# Antibody mutations at an interface with lactoylglutathione lyase

The target is lactoylglutathione lyase from Pyramidobacter.

Target sequence: MIKNIEKVSFFLLFHEGGWLLMYSMAHVGIRVQDLHRSLRFYVDALGGTKDKEFKMPSGSHLVFVRFADFSVELICKPGDERVPGRNHLAISVPSMEDALRRLSGCGFAAGPVGPMGDHARNCFLSGPDGEIIELCEGSL

Starting antibody Fv, numbered sequentially along each chain (H: heavy, L: light; target residues have no prefix): VH: EVTLKESGPALVKPTQTLTLTCTFSGFSPTAKYPGIGWIRQPPGKALEWLANIVGDDTISYNPSLKNRLTISKDTSKNQVVLTMTNMDPVDTATYYCARYYSQYFDVWGQGTMVTVSS VL: DIQMTQSPSSLSASVGDRVTITCLASEDIYWFLAWYQQKPGKAPKLLIYAADDQFSGVPSRFSGSGSGTDYTLTISSLQPEDFATYYCQQAMAYPLTFGGGTKVEIK

Backbone model:
């Protein structure tokens, strides 16, 4: 089925405002064994740009590599032999409260909301088949 | 270094309101969403989660206690305050505040024992 | 609410023994599980998060495993300082809930 681009554009213009904006991809979290090696791959080979970097209280070292409209979050904990680990998809939402309300209205439980860096908040969910989803509001 | 310390009365009479204060330090001064939770533990029993506050106004309560709990943050004093109304002897417990980070409680205060009796 | 059933409620073991503590969730928690250690008169300390990720500074003898509803904390070689009560906690859904605890006594 071919969608009418003019009708889609009309809907987007008519619904201008933060409450009607679509969700967008934020990042994919990928566990890695060697951060330097992974940066050579994602930055030097794939052309990403090294962005924010965090050292978590848990001992994990997080590095975001930015591409045009998404990021890869490299998750490295020195000595961690449980790689490859559980990956996750992060989705940016304009309003955490609205996102959780919609989930609840569709019969899905709201997850615990917590801090994500200094300027964002997040929660984790499971999709229906066990896929790990993160919802993010705010900027890293 | 992140530290947290609970303070409040050691003894409360039934029906009174308990007010507990968590004084914290060592959070990043630029953090917008520092997270703190309250957990209690009756003597010899398991831990029970009470409430979380993330940032200033992202608040969650244990639904079994929702109508009795109020949590707030006073950023100017580096304090989080928990209020619990209509105390009963079954509420006798050690009350902890803890940093809520990455969906878990990674730094805990030493706890404060609250006894509810006539 | 997600119920966390922890077993055994207590155990005694010798220094050097392998100790296994089990936590069962009433529904799938998809690896959103933590383990805490609590010594008498002290606050809990985080050992393991995300079911199998070791928290910083935790001795390598502590490990976590499991998936779905079934999770395990293992102490590969029990030491005298491991005398404590151990709690699991799910982080999948509100309310956050803890297991009933496992008291580990050293012979």
């Amino acid at each position: 089925m071919i969608k009418n681009i003019e009708k889609v554009s009309f809907f987007l213009l008519f619904h201008e405002g933060g409450w009607l904006l679509m969700y967008s991809m934020a990042h994919v979290g990928i566990r890695v064994q060697d951060l330097h090696r992974s940066l050579r791959f994602y930055v030097d080979a794939l052309g990403g740009t090294k962005d924010k970097e965090f050292k978590m209280p848990s001992g994990s070292h997080l590095v975001f590599v930015r591409f045009a409209d998404f990021s890869v979050e490299l998750i490295c904990k020195p000595g961690d032999e449980r790689v490859p680990g559980r990956n996750h998809l992060a989705i940016s939402v304009p309003s955490m409260e609205d996102a959780l309300r919609r989930l609840s209205g569709c019969g899905f439980a709201a997850g615990p909301v917590g801090p994500m860096g200094d300027h964002a908040r997040n929660c984790f969910l499971s999709g229906p088949d066990g896929e790990i989803i993160e919802l993010c509001e705010g900027s890293l | 270094e992140v530290t947290l310390k609970e303070s409040g009365p050691a003894l409360v009479k039934p029906t009174q309101t308990l007010t507990l204060t968590c004084t914290f330090s060592g959070f990043s001064p630029t953090a917008k969403y520092p997270g703190i939770g309250w957990i209690r533990q009756p003597p010899g029993k398991a831990l029970e989660w009470l409430a979380n506050i993330v940032g200033d106004d992202t608040i969650s309560y244990n639904p079994s206690l929702k109508n009795r709990l109020t949590i707030s943050k006073d950023t100017s004093k580096n304090q989080v305050v928990l209020t619990m109304t209509n105390m009963d002897p079954v509420d006798t417990a050690t009350y902890y505040c803890a940093r809520y980070y990455s969906q878990y409680f990674d730094v805990w205060g030493q706890g404060t024992m609250v006894t509810v009796s006539s | 609410d997600i119920q966390m059933t922890q077993s055994p409620s207590s155990l005694s073991a010798s220094v050097g023994d392998r100790v296994t503590i089990t936590c069962l969730a009433s529904e799938d928690i998809y690896w959103f599980l933590a383990w805490y250690q609590q010594k008498p008169g002290k606050a809990p300390k985080l050992l393991i998060y995300a079911a199998d990720d070791q928290f910083s500074g935790v001795p390598s003898r502590f490990s976590g495993s499991g998936s779905g509803t079934d999770y395990t904390l293992t102490i590969s070689s029990l030491q005298p300082e491991d005398f404590a009560t151990y709690y699991c906690q799910q982080a999948m859904a509100y309310p956050l809930t803890f297991g009933g605890g496992t008291k580990v006594e050293i012979k």

All structures and binding changes are computed rather than measured, and reflect how a structure prediction model rates each variant's interface.

## The heavy- and light-chain loops

What does H:Ala31Arg + L:Tyr94Ser do to the starting design, the first baseline?

It brings a large predicted loss. In the baseline, H:Ala31 rests against Asp118 and the ring of L:Tyr94 lies on Pro112. Arginine might seem a good partner for aspartate, but it needs far more room than alanine, while serine offers proline little surface. The mutant cannot be placed reliably on the target, so these reasons are inferences, and either mutation could be responsible.

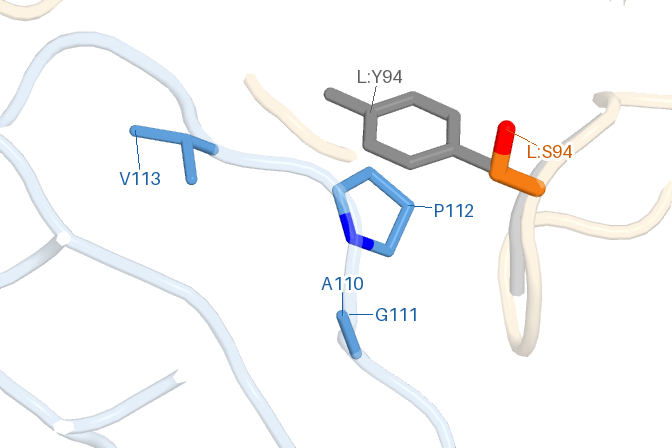
L:Tyr94Ser, overlaid on the baseline pose near Pro112 and Val113, with the old side chain gray, the new one orange and target residues blue. Throughout, dashed lines are the polar contacts of just the one model drawn; the description keeps to bonds found in a majority of the models.

How does H:Lys32Ile + H:Tyr33Phe + H:Asp106Ile compare with the baseline?

It ranks far lower, and its binding mode is uncertain. Beforehand, H:Lys32 shares a backbone hydrogen bond with Asp118, H:Tyr33 sits against Pro115, His119, Ala120 and Arg121, and H:Asp106 only grazes Pro57. Removing two charges and a hydroxyl may alter the loops' shape or their fit to this partly polar patch, but the effects cannot be separated.

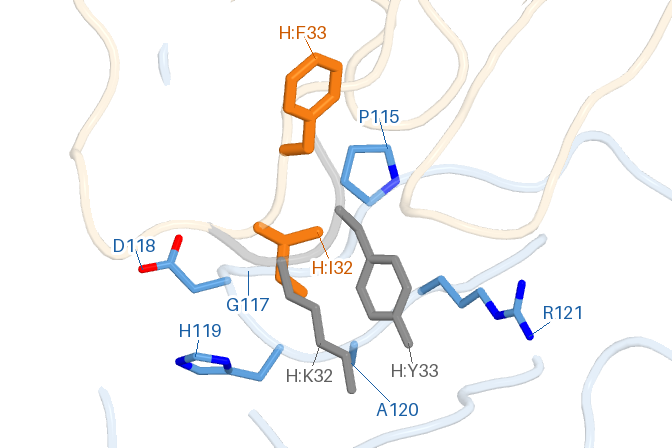
H:Tyr33Phe and H:Lys32Ile, overlaid on the baseline pose near Asp118, His119 and Arg121.

Is H:Gln103Leu, in CDR-H3, expected to help or hurt?

It is expected to hurt badly. The glutamine hydrogen-bonds to Asn122 while leaning on Phe124. Leucine is similar in size and could suit the aromatic ring, but its side chain cannot form hydrogen bonds. No dependable complex emerges, which suggests that the amide matters here.

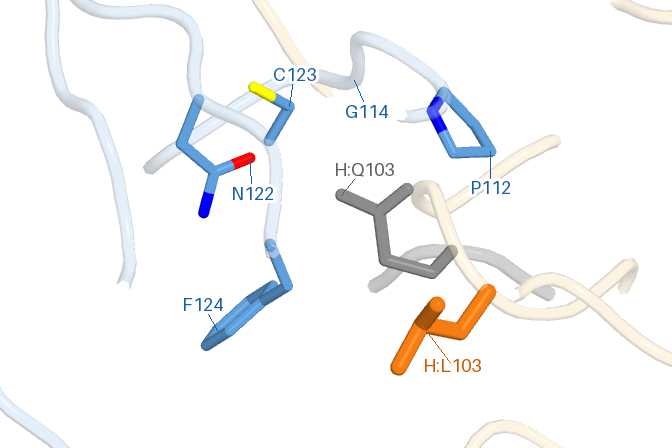
H:Gln103Leu, overlaid on the baseline pose beside Asn122 and Phe124.

What is the predicted effect of H:Val54Tyr + L:Tyr94Val?

The predicted effect is strongly negative. H:Val54 fits against Gly114 and Pro115, where the close approach to the target backbone may leave no room for tyrosine. Valine at L:94 may also reach Pro112 less well than the original ring. The mutant's placement is too uncertain to confirm either idea.

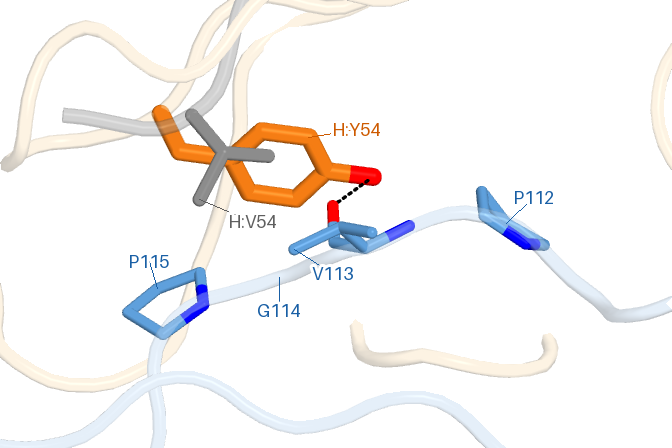
H:Val54Tyr near Val113, Gly114 and Pro115.

Where does H:Tyr33Phe + L:Asp53Tyr rank?

It ranks much lower, with no trustworthy bound arrangement. L:Asp53 forms salt bridges with the target's Arg31 and Arg82, though it also lies near the like-charged Asp80. Tyrosine would remove both the attraction and the repulsion. H:Tyr33Phe again deletes the hydroxyl from the ring beside His119 and Arg121; its presence in two poorly ranked mutants is suspicious, but neither isolates it.

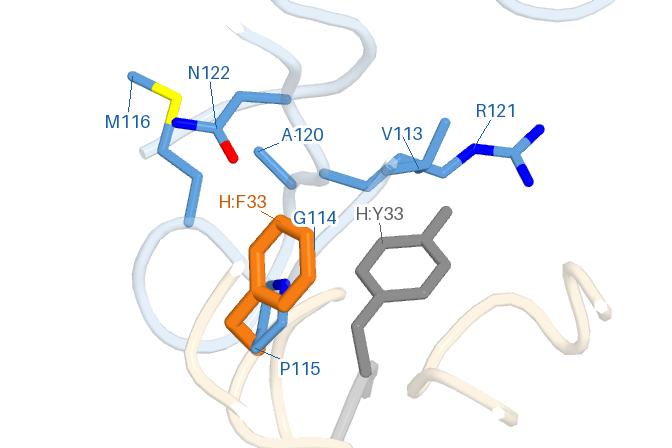
H:Tyr33Phe, overlaid on the baseline pose near Pro115, Ala120 and Arg121.

## CDR-H2 near Val113

What follows from H:Thr58Ile alone?

A large predicted gain follows, and this mutant becomes the baseline. Threonine touches Val113 and hydrogen-bonds to Arg121. Isoleucine gives up that bond and nestles against Glu97, Val113 and Arg121. Nearby, H:Val54 gains packing with Val113 and Arg121 and a backbone hydrogen bond to Arg121, although H:Tyr33 loses touch with Pro115. Charged residues have nonpolar stems, so a branched hydrocarbon plausibly fills this site better and helps seat the loop.

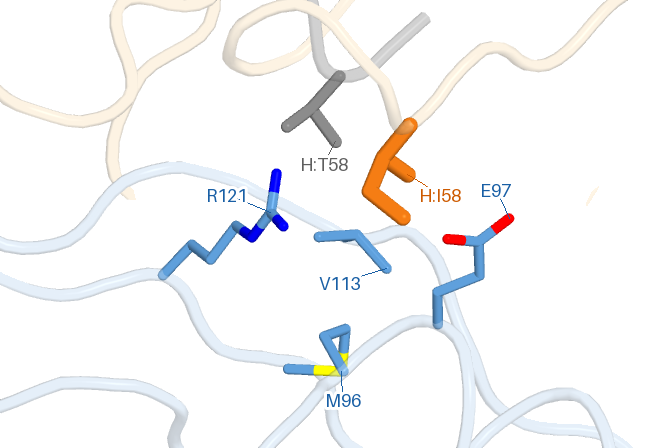
H:Thr58Ile among Met96, Glu97, Val113 and Arg121.

## CDR-H3 and the light chain

How does the new baseline respond to H:Tyr100Ile + L:Phe55Gln + L:Met92Phe?

The mutant ranks higher, and all three mutations carry forward. At H:100, contact shifts from Gly114 to Pro115, whose ring suits an aliphatic partner. L:Phe92 keeps methionine's contacts with Leu125 and Ser126 and adds Ile132, while L:55 has no stable target contact before or after. Elsewhere, H:Gln103 picks up Pro112, and H:Tyr101 lets go of Pro115 and Gly117. Better nonpolar fit may explain the result, but no single mutation can claim it.

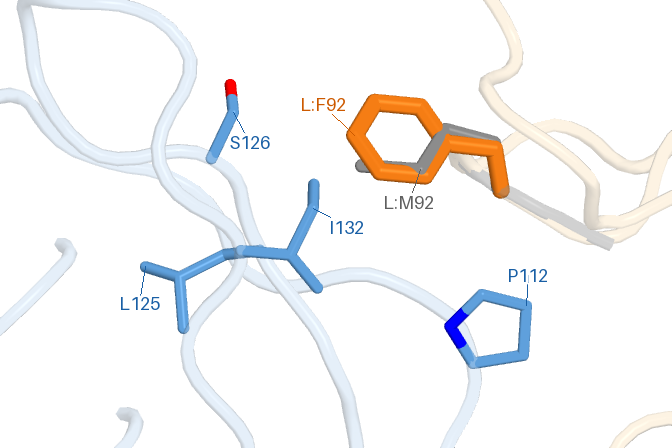
L:Met92Phe beside Leu125, Ser126 and Ile132.

What happens with L:Ala50Asp + L:Phe92Gln + L:Tyr94Asp?

Together they are expected to reduce affinity sharply. L:Ala50 hydrogen-bonds through its backbone to Arg86, whereas aspartate merely brushes that arginine despite its opposite charge. Glutamine at L:92 replaces packing against Leu125, Ser126 and Ile132 with glancing contacts. Aspartate at L:94 still meets Pro112 but loses tyrosine's contact with Gly111 and its hydrogen bond to the Val113 backbone. The surface facing CDR-L3 seems poorly suited to such polar replacements.

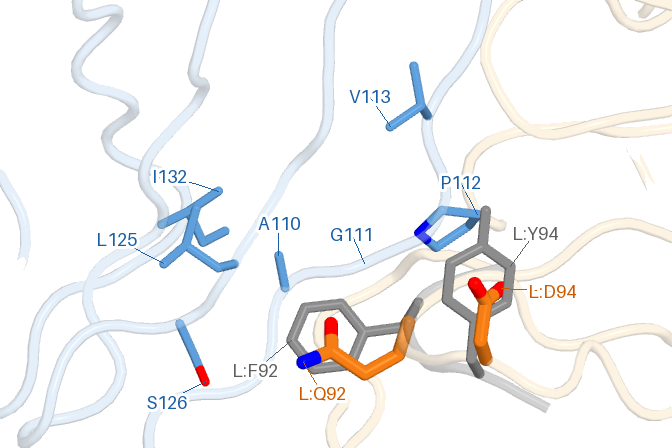
L:Phe92Gln and L:Tyr94Asp near Pro112, Leu125, Ser126 and Ile132.

Does H:Ser102Gly move the ranking?

The ranking is essentially unchanged, and the baseline stays. Both residues make the same backbone-to-backbone hydrogen bond with Pro115. That bond needs no side chain, which probably explains why the serine hydroxyl is dispensable.

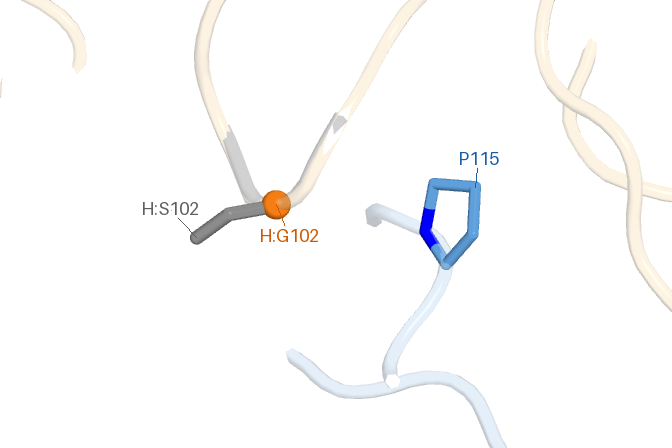
H:Ser102Gly beside Pro115, with the baseline overlaid on the mutant's pose.

And what of H:Ser102Gly + L:Phe32Leu?

The predicted effect is about neutral, and the pair is not adopted. Glycine again preserves the bond to Pro115. Leucine at L:32 holds Phe124 but loses Ile132; meanwhile, L:Trp31 gains contact with Phe124 and L:Asp52 loses its salt bridge to Arg86. A smaller hydrophobic residue appears tolerable, perhaps because the neighboring tryptophan compensates.

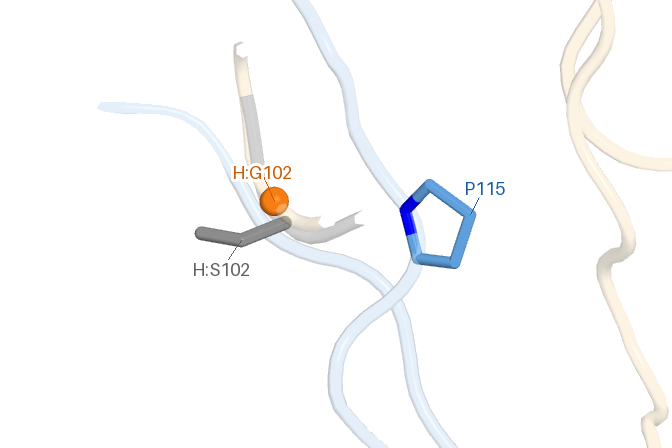
H:Ser102Gly and Pro115, with the baseline overlaid on the double mutant's pose.

How does H:Val54Trp + H:Ser102Tyr fare?

It shows a large predicted loss and finds no convincing position on the target. H:Val54 lies against Val113, Gly114 and Arg121, with a backbone bond to Arg121, while H:Ser102 bonds to the Pro115 backbone. Large rings could force these closely spaced chains apart. That fits the earlier mutant containing H:Val54Tyr, although neither mutation is tested alone.

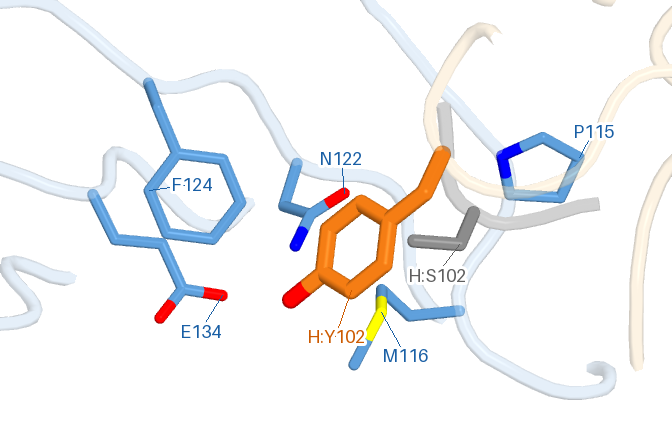
H:Ser102Tyr, overlaid on the baseline pose near Pro115, Asn122 and Phe124.

What is expected of H:Ser102Gly + L:Tyr94Leu?

This pair is expected to enhance affinity, and it becomes the baseline. Glycine keeps the Pro115 bond and is neutral alone, so leucine probably supplies the benefit, at least alongside glycine. Leucine retains Pro112 but gives up Gly111 and the hydrogen bond to Val113, so the contacts do not explain the improvement.

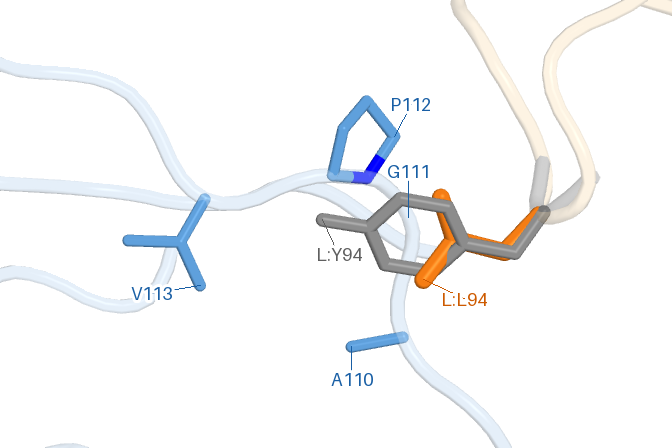
L:Tyr94Leu near Gly111, Pro112 and Val113.

## The heavy chain around Pro115 and Arg121

What does H:Gly55Phe do in CDR-H2?

Its predicted effect is strongly negative. Glycine only skims Arg121, and phenylalanine finds no lasting partner. The damage appears among the neighbors: H:Val54 loses its backbone bond to Arg121, H:Asp57 its salt bridge to Arg121, and H:Ile58 its contact with Met96. Glycine allows backbone angles that other residues resist, so it may support the loop shape these contacts require.

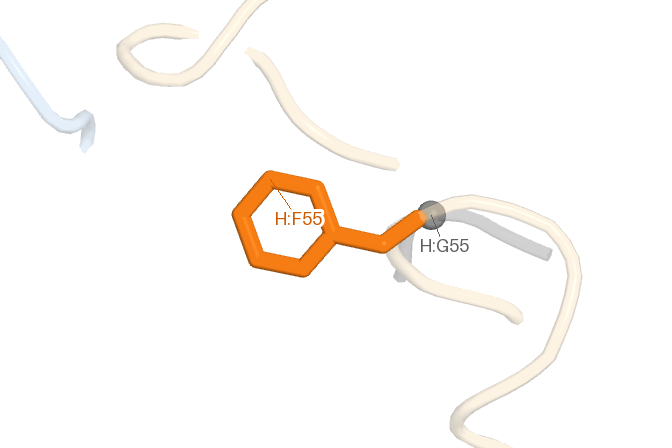
H:Gly55Phe, with the baseline overlaid on the mutant's pose.

Where does H:Ile100Ser stand against the baseline?

It ranks far lower, and its bound geometry is unresolved. Isoleucine lies against the ring of Pro115. Serine is short and polar, and would probably leave much of that nonpolar surface uncovered.

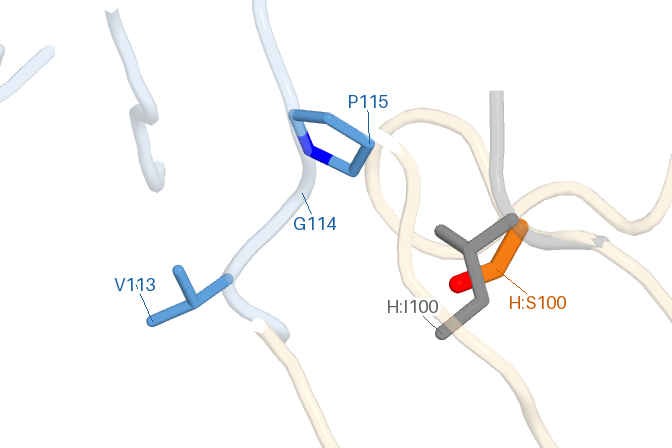
H:Ile100Ser, overlaid on the baseline pose near Gly114 and Pro115.

How about H:Ile100Asn at the same position?

This too is a large predicted loss, without a reliable model of the complex. Asparagine is closer to isoleucine in size, so polarity beside Pro115 looks like the shared problem. Both tolerated residues, tyrosine and isoleucine, offer substantial nonpolar surface.

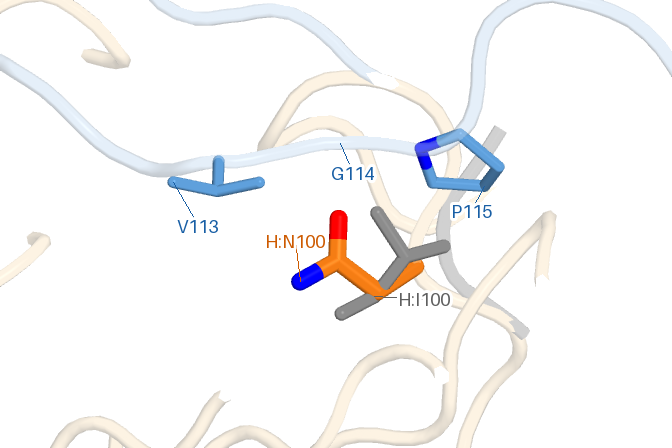
H:Ile100Asn, overlaid on the baseline pose near Val113, Gly114 and Pro115.

Is H:Ile58Tyr expected to enhance or reduce affinity?

It is expected to reduce affinity. In this baseline, isoleucine contacts Met96, Glu97 and Leu100 on a target helix, as well as Val113 and Arg121. Tyrosine keeps only Leu100 and Val113. Its flat ring apparently matches the site less well than a compact, branched side chain.

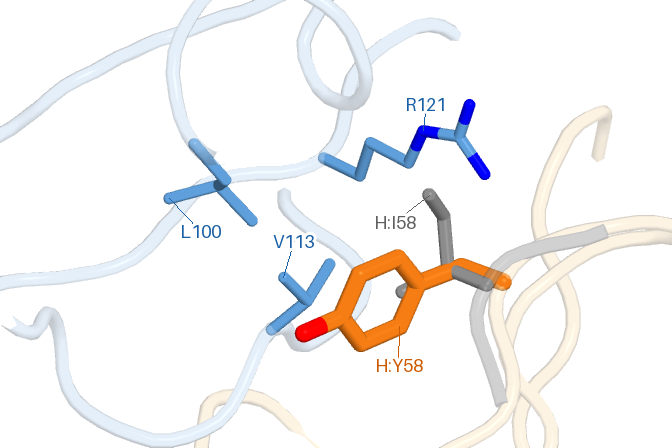
H:Ile58Tyr near Leu100, Val113 and Arg121, with the baseline overlaid on the mutant's pose.

What comes of H:Tyr33Trp + H:Ile58Gln + L:Tyr30Asn?

The mutant ranks lower. Tryptophan keeps His119, Ala120 and Arg121 and extends to Glu137 and Gly138. However, glutamine at H:58 loses Glu97 and Leu100, and asparagine at L:30 loses Ser126 and Gly130, retaining Ile132. Elsewhere, L:Phe92 gains Ile132 and L:Leu94 gains Gly111. The lost packing may outweigh these additions, and tryptophan's own effect remains unknown.

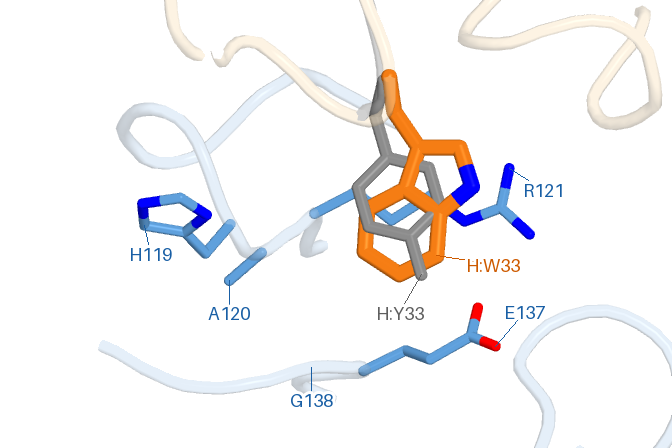
H:Tyr33Trp near His119, Arg121, Glu137 and Gly138, with the baseline overlaid on the mutant's pose.

## The whole interface

The best design carries H:Thr58Ile + H:Tyr100Ile + H:Ser102Gly + L:Phe55Gln + L:Met92Phe + L:Tyr94Leu. It ranks far higher than the start, and its interface is predicted with confidence.

Final sequence: VH: EVTLKESGPALVKPTQTLTLTCTFSGFSPTAKYPGIGWIRQPPGKALEWLANIVGDDIISYNPSLKNRLTISKDTSKNQVVLTMTNMDPVDTATYYCARIYGQYFDVWGQGTMVTVSS VL: DIQMTQSPSSLSASVGDRVTITCLASEDIYWFLAWYQQKPGKAPKLLIYAADDQQSGVPSRFSGSGSGTDYTLTISSLQPEDFATYYCQQAFALPLTFGGGTKVEIK

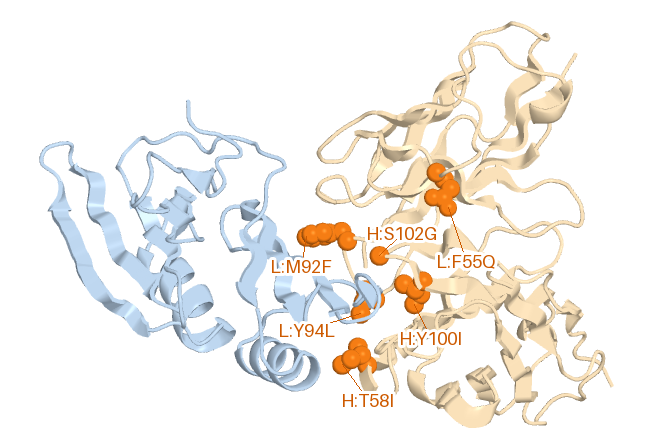
The final complex, with the target pale blue, the binder pale orange and side chains that differ from the start as orange spheres.

The predictions favor nonpolar packing along the target's Pro112 to Pro115 stretch, supported by specific polar bonds. The clearest preferences are isoleucine at H:58 between Val113 and the helix, a hydrophobic residue at H:100 against Pro115, glutamine at H:103 bonding to Asn122, and glycine at H:55, which seems to position H:Val54 and H:Asp57 at Arg121.

Evidence drawn mostly from combined mutations favors tyrosine at H:33, compact valine at H:54, and glycine or serine at H:102. On the light chain, it favors leucine at L:94 on Pro112, phenylalanine or leucine at L:32 on Phe124, and aromatic residues at L:30 and L:92 around Ser126.

The predictions argue against small polar residues at H:100, removing the amide at H:103, and large rings at H:55 or H:58. Less certainly, they also disfavor bulk at H:54 and H:102, and strongly polar replacements at L:92 and L:94.